# A nanobody against the enamine deaminase RidA

The starting design was a 115-residue nanobody modeled against bacterial RidA, where it covered both ends of the target chain and the end of a helix. All structures and effects on binding described here were calculated, and none has been tested by experiment.

Target sequence: MKAIYLPDQPRPKGHYAPAMVHNNTVYVSGQLPVDKQGAIQLGTLEEQTELCLRNMEAVLKASGSDLQHVLKTTIYISDITYWPSVNEVYARIMGDHRPARAIVPAGPLHYGCLVEIECIAALSGN

Starting nanobody: QVQLQESGGGLVQAGGSLRLSCAVSGITVSKAVMYWYRQAPGKQRELVAIILRDGSTYYADSAKGRFTISRDNTKNTVYLQMDNLKPEDTAVYYCNALSISGSYWGQGTQVTVSS

Co-folded model of the target and the binder:
Amino acid sequence: MKAIYLPDQPRPKGHYAPAMVHNNTVYVSGQLPVDKQGAIQLGTLEEQTELCLRNMEAVLKASGSDLQHVLKTTIYISDITYWPSVNEVYARIMGDHRPARAIVPAGPLHYGCLVEIECIAALSGN
Amino acid sequence: QVQLQESGGGLVQAGGSLRLSCAVSGITVSKAVMYWYRQAPGKQRELVAIILRDGSTYYADSAKGRFTISRDNTKNTVYLQMDNLKPEDTAVYYCNALSISGSYWGQGTQVTVSS
């Protein structure tokens, strides 16, 4: 069992690791639209969604995985009306890979974010 | 069986350089994520550097600009070049590999930086 951190990013302030790896499976904590310095980026819904996915991708790669090995994605949105735009950005970034997925209207998210994304993935054998 | 063996530690004056090696057998370094950690006496083990499978590298703020992780796929070996060493760099340095077959640790090599 291994906790995964990115050494060029601040350690999370909350009681969690960015990811845990066990039995060739990666469990990625919810990703917010933060930059490399940990600052929240409250851009457009589309910009926040893309940044969450790119942050997730960085954690997956540090975990020996990538977006093409995601098994399950859960997307939290602060308002149900965001569903179509979030879906469109997600589809563009994930491409032909179609993991199991839920998009969940969750009410207000931390720090005023519009989107938060977590996933479970397999390690890549290459 | 998988083995990681660190070498290259020792005593060095502040401002000096050391190159650590991690010789790996039983897995292929280019198919793993390779890490260097360090642990100073009385402190928690901290991540220093990562080299990803695609060759991309990441560094802790304390190491950035001074340390370089690299690998030699023909020798199945990972390196940590440490320049401009400071007394705060004194620690046991550990190589760690994450692959589809598991996570593996070396026994560590001592680095001591005198002022």
């Amino acid at each position: 069992m291994k906790a995964i951190y990115l050494p060029d990013q601040p350690r999370p302030k909350g009681h969690y690791a960015p990811a845990m790896v066990h039995n060739n499976t990666v469990y990625v904590s919810g990703q917010l639209p933060v930059d490399k310095q940990g600052a929240i980026q409250l851009g457009t819904l589309e910009e926040q969604t893309e940044l969450c996915l790119r942050n997730m991708e960085a954690v997956l790669k540090a975990s020996g995985s990538d977006l093409q090995h995601v098994l399950k994605t859960t997307i939290y949105i602060s308002d149900i009306t965001y569903w179509p735009s979030v879906n469109e950005v997600y589809a563009r970034i994930m491409g032909d890979h179609r993991p199991a997925r839920a998009i969940v209207p969750a009410g207000p998210l931390h720090y005023g974010c519009l989107v938060e994304i977590e996933c479970i993935a397999a390690l890549s054998g290459n | 069986q998988v083995q990681l063996q660190e070498s290259g530690g020792g005593l060095v004056q502040a401002g000096g350089s050391l190159r650590l090696s991690c010789a790996v057998s039983g897995i292929t370094v280019s198919k793993a994520v390779m890490y260097w950690y360090r642990q100073a006496p009385g402190k928690q083990r901290e991540l220093v550097a990562i080299i990803l499978r695609d060759g991309s590298t990441y560094y802790a703020d304390s190491a950035k600009g001074r340390f370089t992780i690299s690998r030699d796929n023909t020798k199945n070996t990972v390196y940590l070049q440490m320049d401009n060493l400071k007394p705060e760099d004194t620690a046991v340095y550990y190589c760690n590999a994450l692959s589809i077959s598991g996570s593996y640790w070396g026994q560590g090599t001592q680095v001591t930086v005198s002022s």

Residues are numbered sequentially along each chain, without an antibody numbering scheme. The nanobody's Y35, Y37, N96 and L98 surrounded RidA's K2, while its L47, I50 and Y58 lay against RidA's P7. Nanobody L52 rested on the target's helix at K61, and nanobody R53 reached the target's C-terminal tail. Each mutant carried one mutation in the nanobody and was compared with the template, the best design up to that point.

## The CDR2 turn and CDR3

The D54→G mutant was a far poorer predicted binder than the starting design. D54, in CDR2, had only grazed RidA's K61, yet with glycine there was no reliable model of the complex. The aspartate may have shaped the loop or offered a favorable charge near the lysine.

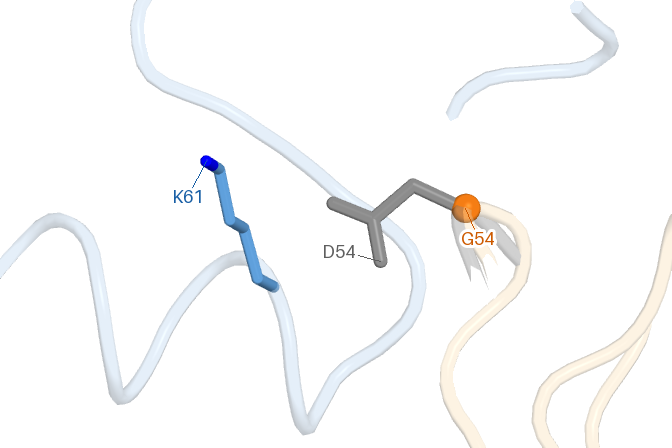
D54→G overlaid on the template's pose near RidA's K61, with the old side chain gray, the new residue orange and target residues blue. In every panel, a dashed line is a polar contact in that particular model; only those that persist from model to model count as bonds in the text.

In CDR3, I100→R was strongly disfavored by the calculation. The backbone of I100 had hydrogen-bonded to RidA's N24, and the mutant could not be placed with confidence. Arginine has the same backbone groups, so its charge or length was the likelier difficulty.

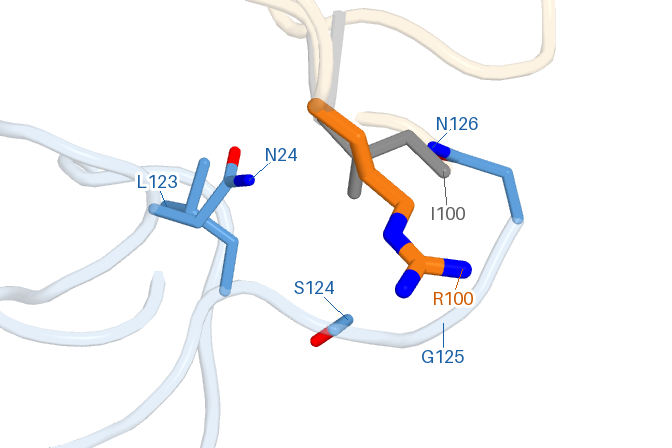
I100→R beside RidA's N24 and L123 through N126.

S103→I, also in CDR3, outperformed the template in silico by a wide margin. Serine had scarcely reached RidA's K2, whereas isoleucine packed against both M1 and K2. Methionine and the hydrocarbon stem of lysine offer nonpolar surface, which the larger side chain probably covered better. This mutant became the template.

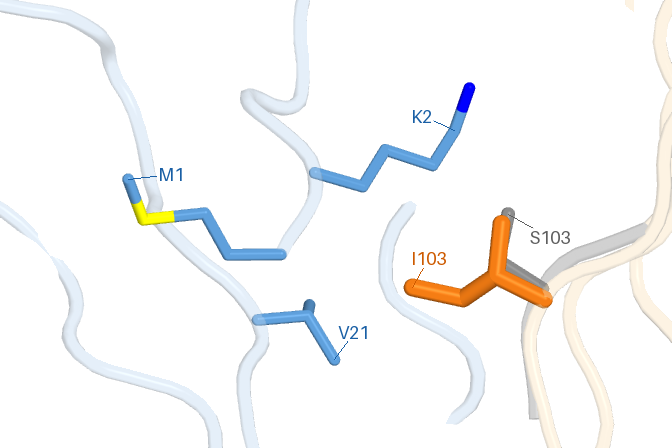
S103→I with RidA's M1, K2 and V21.

## The helix and its surroundings

The CDR1 mutation V33→N scored far below the new template. Valine had sat in light contact with RidA's K61, A62 and G64, and asparagine left the binding position uncertain. A small nonpolar side chain may suit this spot better than a polar one in need of partners.

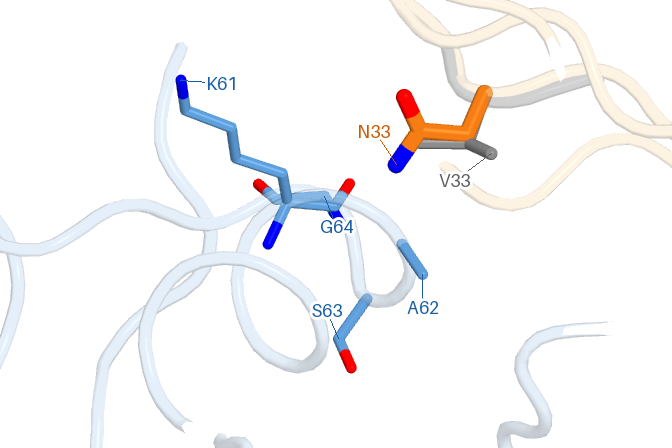
V33→N overlaid on the template's pose, with RidA's K61 through G64.

R53→L, in CDR2, scored about level with the template and was not kept. Arginine had packed on RidA's S124 and hydrogen-bonded to its side chain and backbone. Leucine merely brushed the target's G64 and S124, and nanobody L98 lost its packing on RidA's L123. The arginine's bonds apparently brought little net benefit, perhaps because they competed with water.

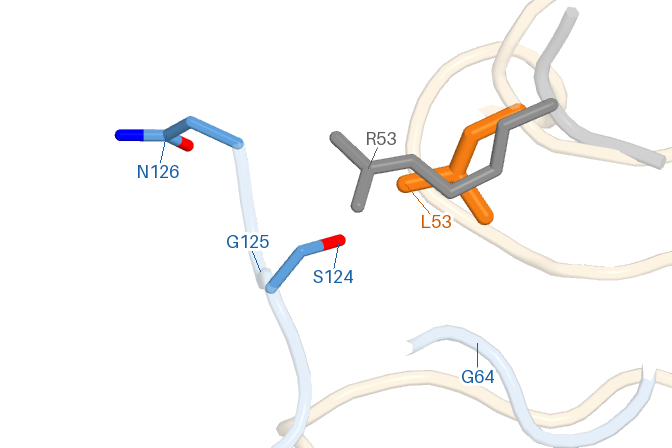
R53→L near RidA's G64, S124, G125 and N126.

Next door, L52→F underperformed severely in silico. Leucine had packed on K61 and A62 of the target's helix, but phenylalanine yielded no dependable docking. Both are hydrophobic, which suggested that shape mattered here.

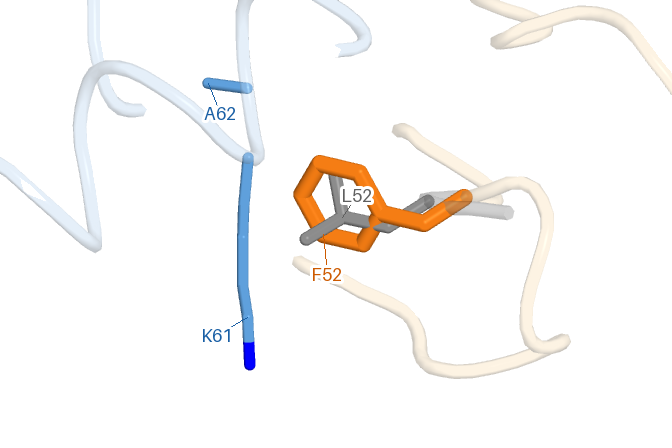
L52→F against RidA's K61 and A62.

The calculation strongly disfavored L52→H. Histidine kept only a glancing contact with RidA's K61 in place of leucine's packing on K61 and A62. Elsewhere, nanobody Y37 gained packing on the target's K2, while nanobody I50 lost it on P7. A flat, polar ring seemed to fit the helix poorly and disturb neighboring contacts.

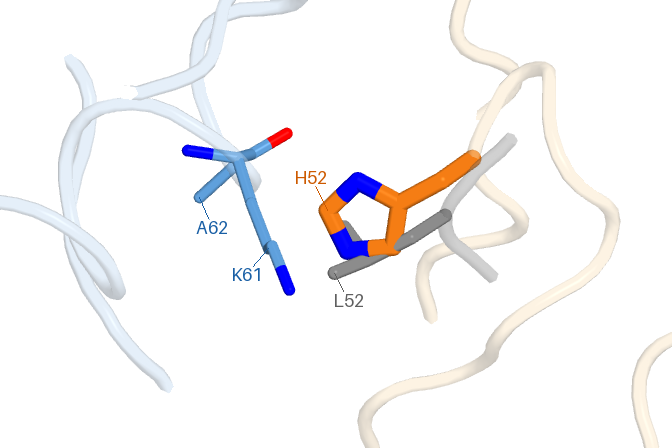
L52→H with RidA's K61 and A62.

With Y35→L in CDR1, the nanobody was a much poorer predicted binder. Tyrosine had linked two parts of RidA, packing on K2 and hydrogen-bonding to the backbone of A62. The mutant had no well-defined placement, plausibly because leucine lacks both the ring's reach and its hydroxyl.

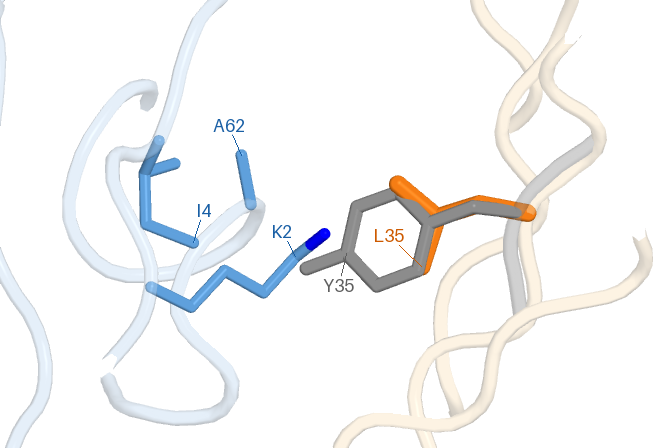
Y35→L overlaid on the template's pose, with RidA's K2, I4 and A62.

L52→K scored far below the template. Leucine's packing on RidA's K61 and A62 gave way to an unreliable model. Lysine lacks leucine's compact, branched shape, and its positive charge may also have been unwelcome beside the target's lysine.

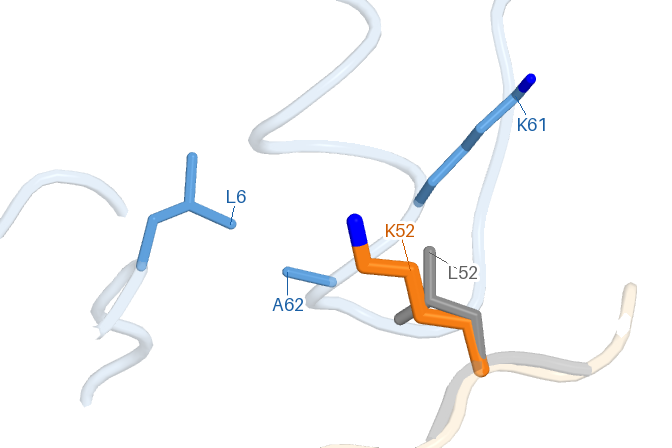
L52→K overlaid on the template's pose, with RidA's L6, K61 and A62.

D54→W was heavily disfavored by the calculation. Exchanging the aspartate that skimmed RidA's K61 for a large ring left no credible complex. Since glycine had fared similarly, aspartate's charge or its role in the loop probably mattered more than its slight contact implied.

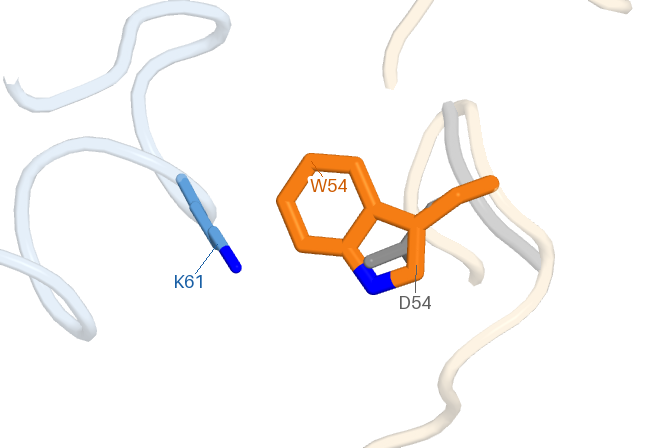
D54→W overlaid on the template's pose near RidA's K61.

## The target's N-terminal segment

Y59→H, at the end of CDR2, outperformed the template in silico. In the starting design, Y59 had formed a backbone hydrogen bond with RidA's D8, but in the template it only brushed P7 and D8. Histidine did the same, so the contacts did not explain the gain. The mutation joined S103→I in the template.

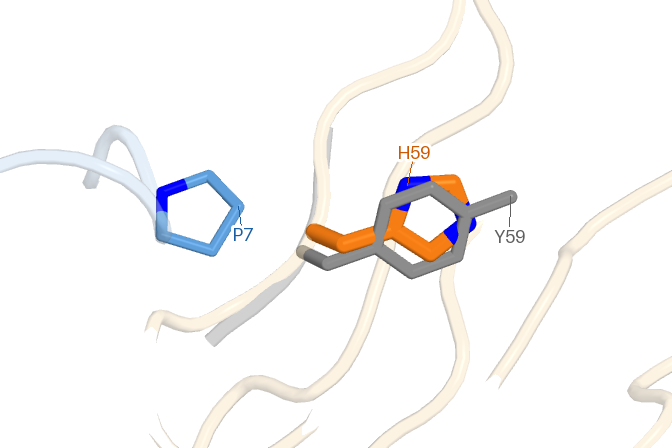
Y59→H beside RidA's P7.

The Y35→D mutant was a poorer predicted binder than this template. Aspartate formed a salt bridge with RidA's K2 but gave up tyrosine's packing on K2 and its bond to the A62 backbone. Nanobody Y37 also switched from hydrogen-bonding with the target's K2 to packing against it. The charge pair appeared to replace only part of what tyrosine had supplied.

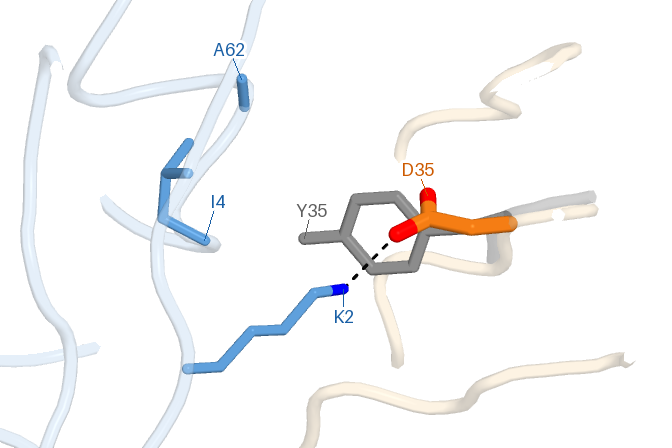
Y35→D with RidA's K2, I4 and A62.

## The helix and the C-terminal tail

L52→W underperformed the template by a large margin in silico. Leucine had packed on RidA's K61, whereas the tryptophan mutant found no trustworthy position. As with the smaller rings, a mismatch of shape against the helix was a reasonable explanation.

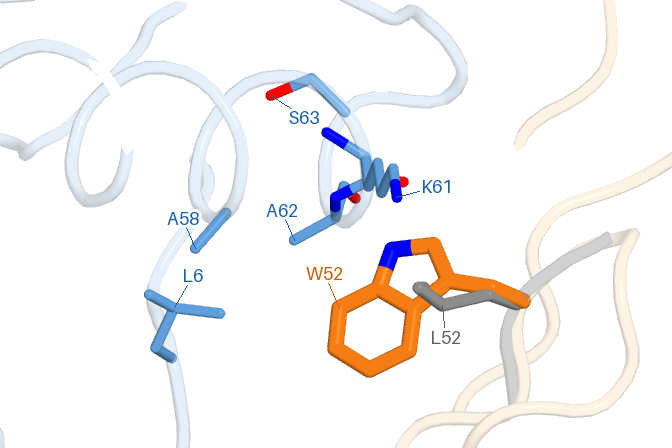
L52→W overlaid on the template's pose, with RidA's L6, A58 and K61 through S63.

The calculation neither favored nor disfavored R53→I, and the template stayed unchanged. In this template, arginine packed on RidA's S124 and N126 and hydrogen-bonded to both. Isoleucine made only faint contact with the target's G64 and S124, and nanobody L98 again lost its packing on RidA's L123. Like leucine, it suggested that arginine's contacts were dispensable.

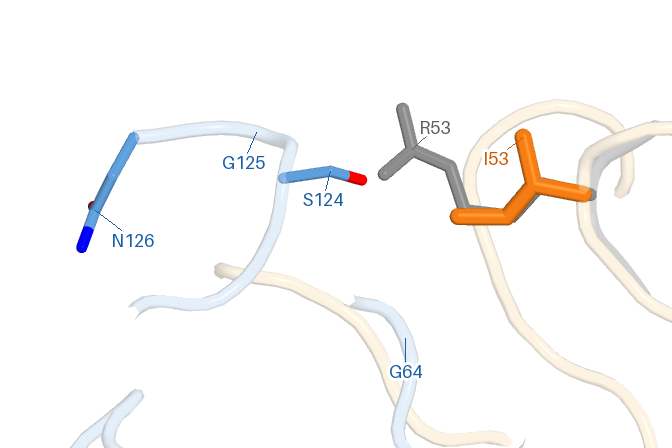
R53→I near RidA's G64, S124, G125 and N126.

V33→K made the nanobody a far poorer predicted binder. Valine had lightly touched RidA's K61, A62 and G64, and lysine gave no convincing arrangement of the two proteins. Together with asparagine, this pointed to a site with little tolerance for larger, polar side chains.

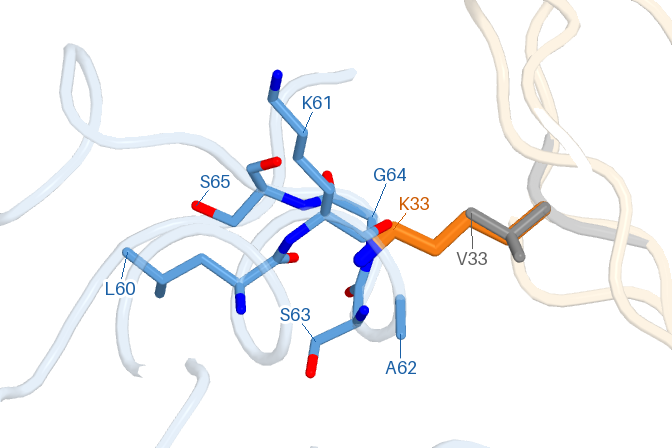
V33→K overlaid on the template's pose, with RidA's L60 through S65.

I100→D scored far below the template. The backbone hydrogen bond to RidA's N24 survived, but isoleucine's packing on G125 disappeared, and nanobody R53 lost its bond to the backbone of the target's N126. With both charges now disfavored, position 100 seemed to need a nonpolar side chain against the tail.

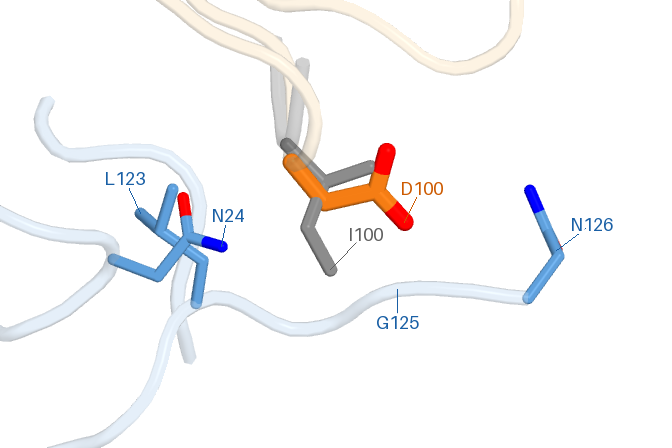
I100→D with RidA's N24, L123, G125 and N126.

The R53→K mutant was a better predicted binder than the template. Arginine had bonded to and packed on RidA's S124 and N126. Lysine instead hydrogen-bonded to the backbones of G64 and S124 and packed on G64 and N126. Its slimmer tip may have fitted better between the helix end and the tail, giving a benefit that arginine, leucine and isoleucine did not. The mutation was carried forward.

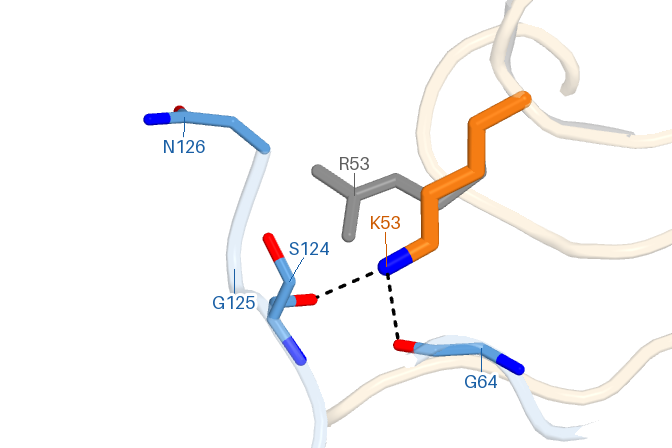
R53→K with RidA's G64, S124, G125 and N126.

Repeated on the template containing K53, L52→W was strongly disfavored by the calculation. Leucine still packed on RidA's K61, and tryptophan again left the complex poorly defined. Changing the neighboring residue had apparently made no room for the ring.

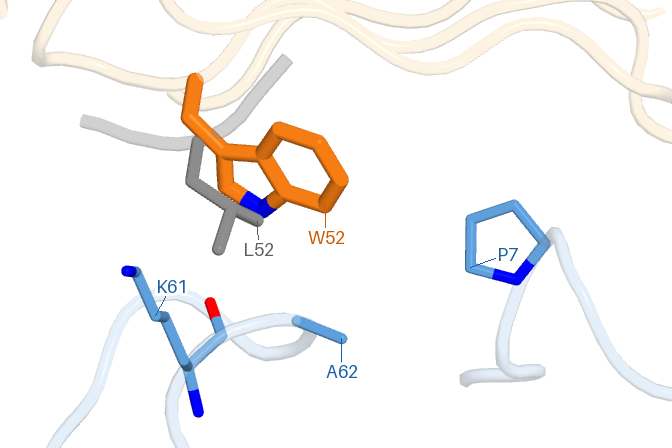
L52→W beside RidA's P7, K61 and A62.

## The resulting interface

The best design combined S103→I, Y59→H and R53→K. It was a far better predicted binder than the starting nanobody, and its interface was modeled with confidence.

Final nanobody: QVQLQESGGGLVQAGGSLRLSCAVSGITVSKAVMYWYRQAPGKQRELVAIILKDGSTYHADSAKGRFTISRDNTKNTVYLQMDNLKPEDTAVYYCNALSISGIYWGQGTQVTVSS

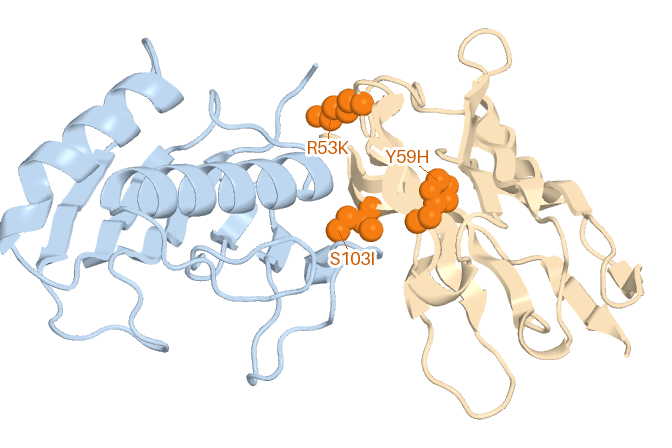
The final complex, with RidA pale blue, the nanobody pale orange and the side chains that differ from the start as orange spheres.

The predictions favored a binder that enclosed RidA's K2 with both packing and hydrogen bonds. Nanobody Y35 supplied a ring against that lysine and a bond to the target's A62 backbone, while the hydrophobic I103 covered the target's M1 and K2. Nanobody Y37 and N96 added hydrogen bonds to K2, L47, I50 and Y58 packed around RidA's P7, and L98 lay on its V21, S63 and L123, although these six positions were never varied.

Along the target's helix, the calculations preferred the nanobody's compact, nonpolar V33 and L52, with aspartate retained at 54. Toward the tail, they favored nonpolar I100 and a lysine at 53 able to reach the target's backbone. Histidine was preferred to tyrosine at 59, for reasons the contacts left open. The changes to avoid, by these predictions, were rings or lysine at 52, larger polar side chains at 33, either charge at 100, glycine or tryptophan at 54, and the loss of tyrosine at 35, even in exchange for a salt bridge.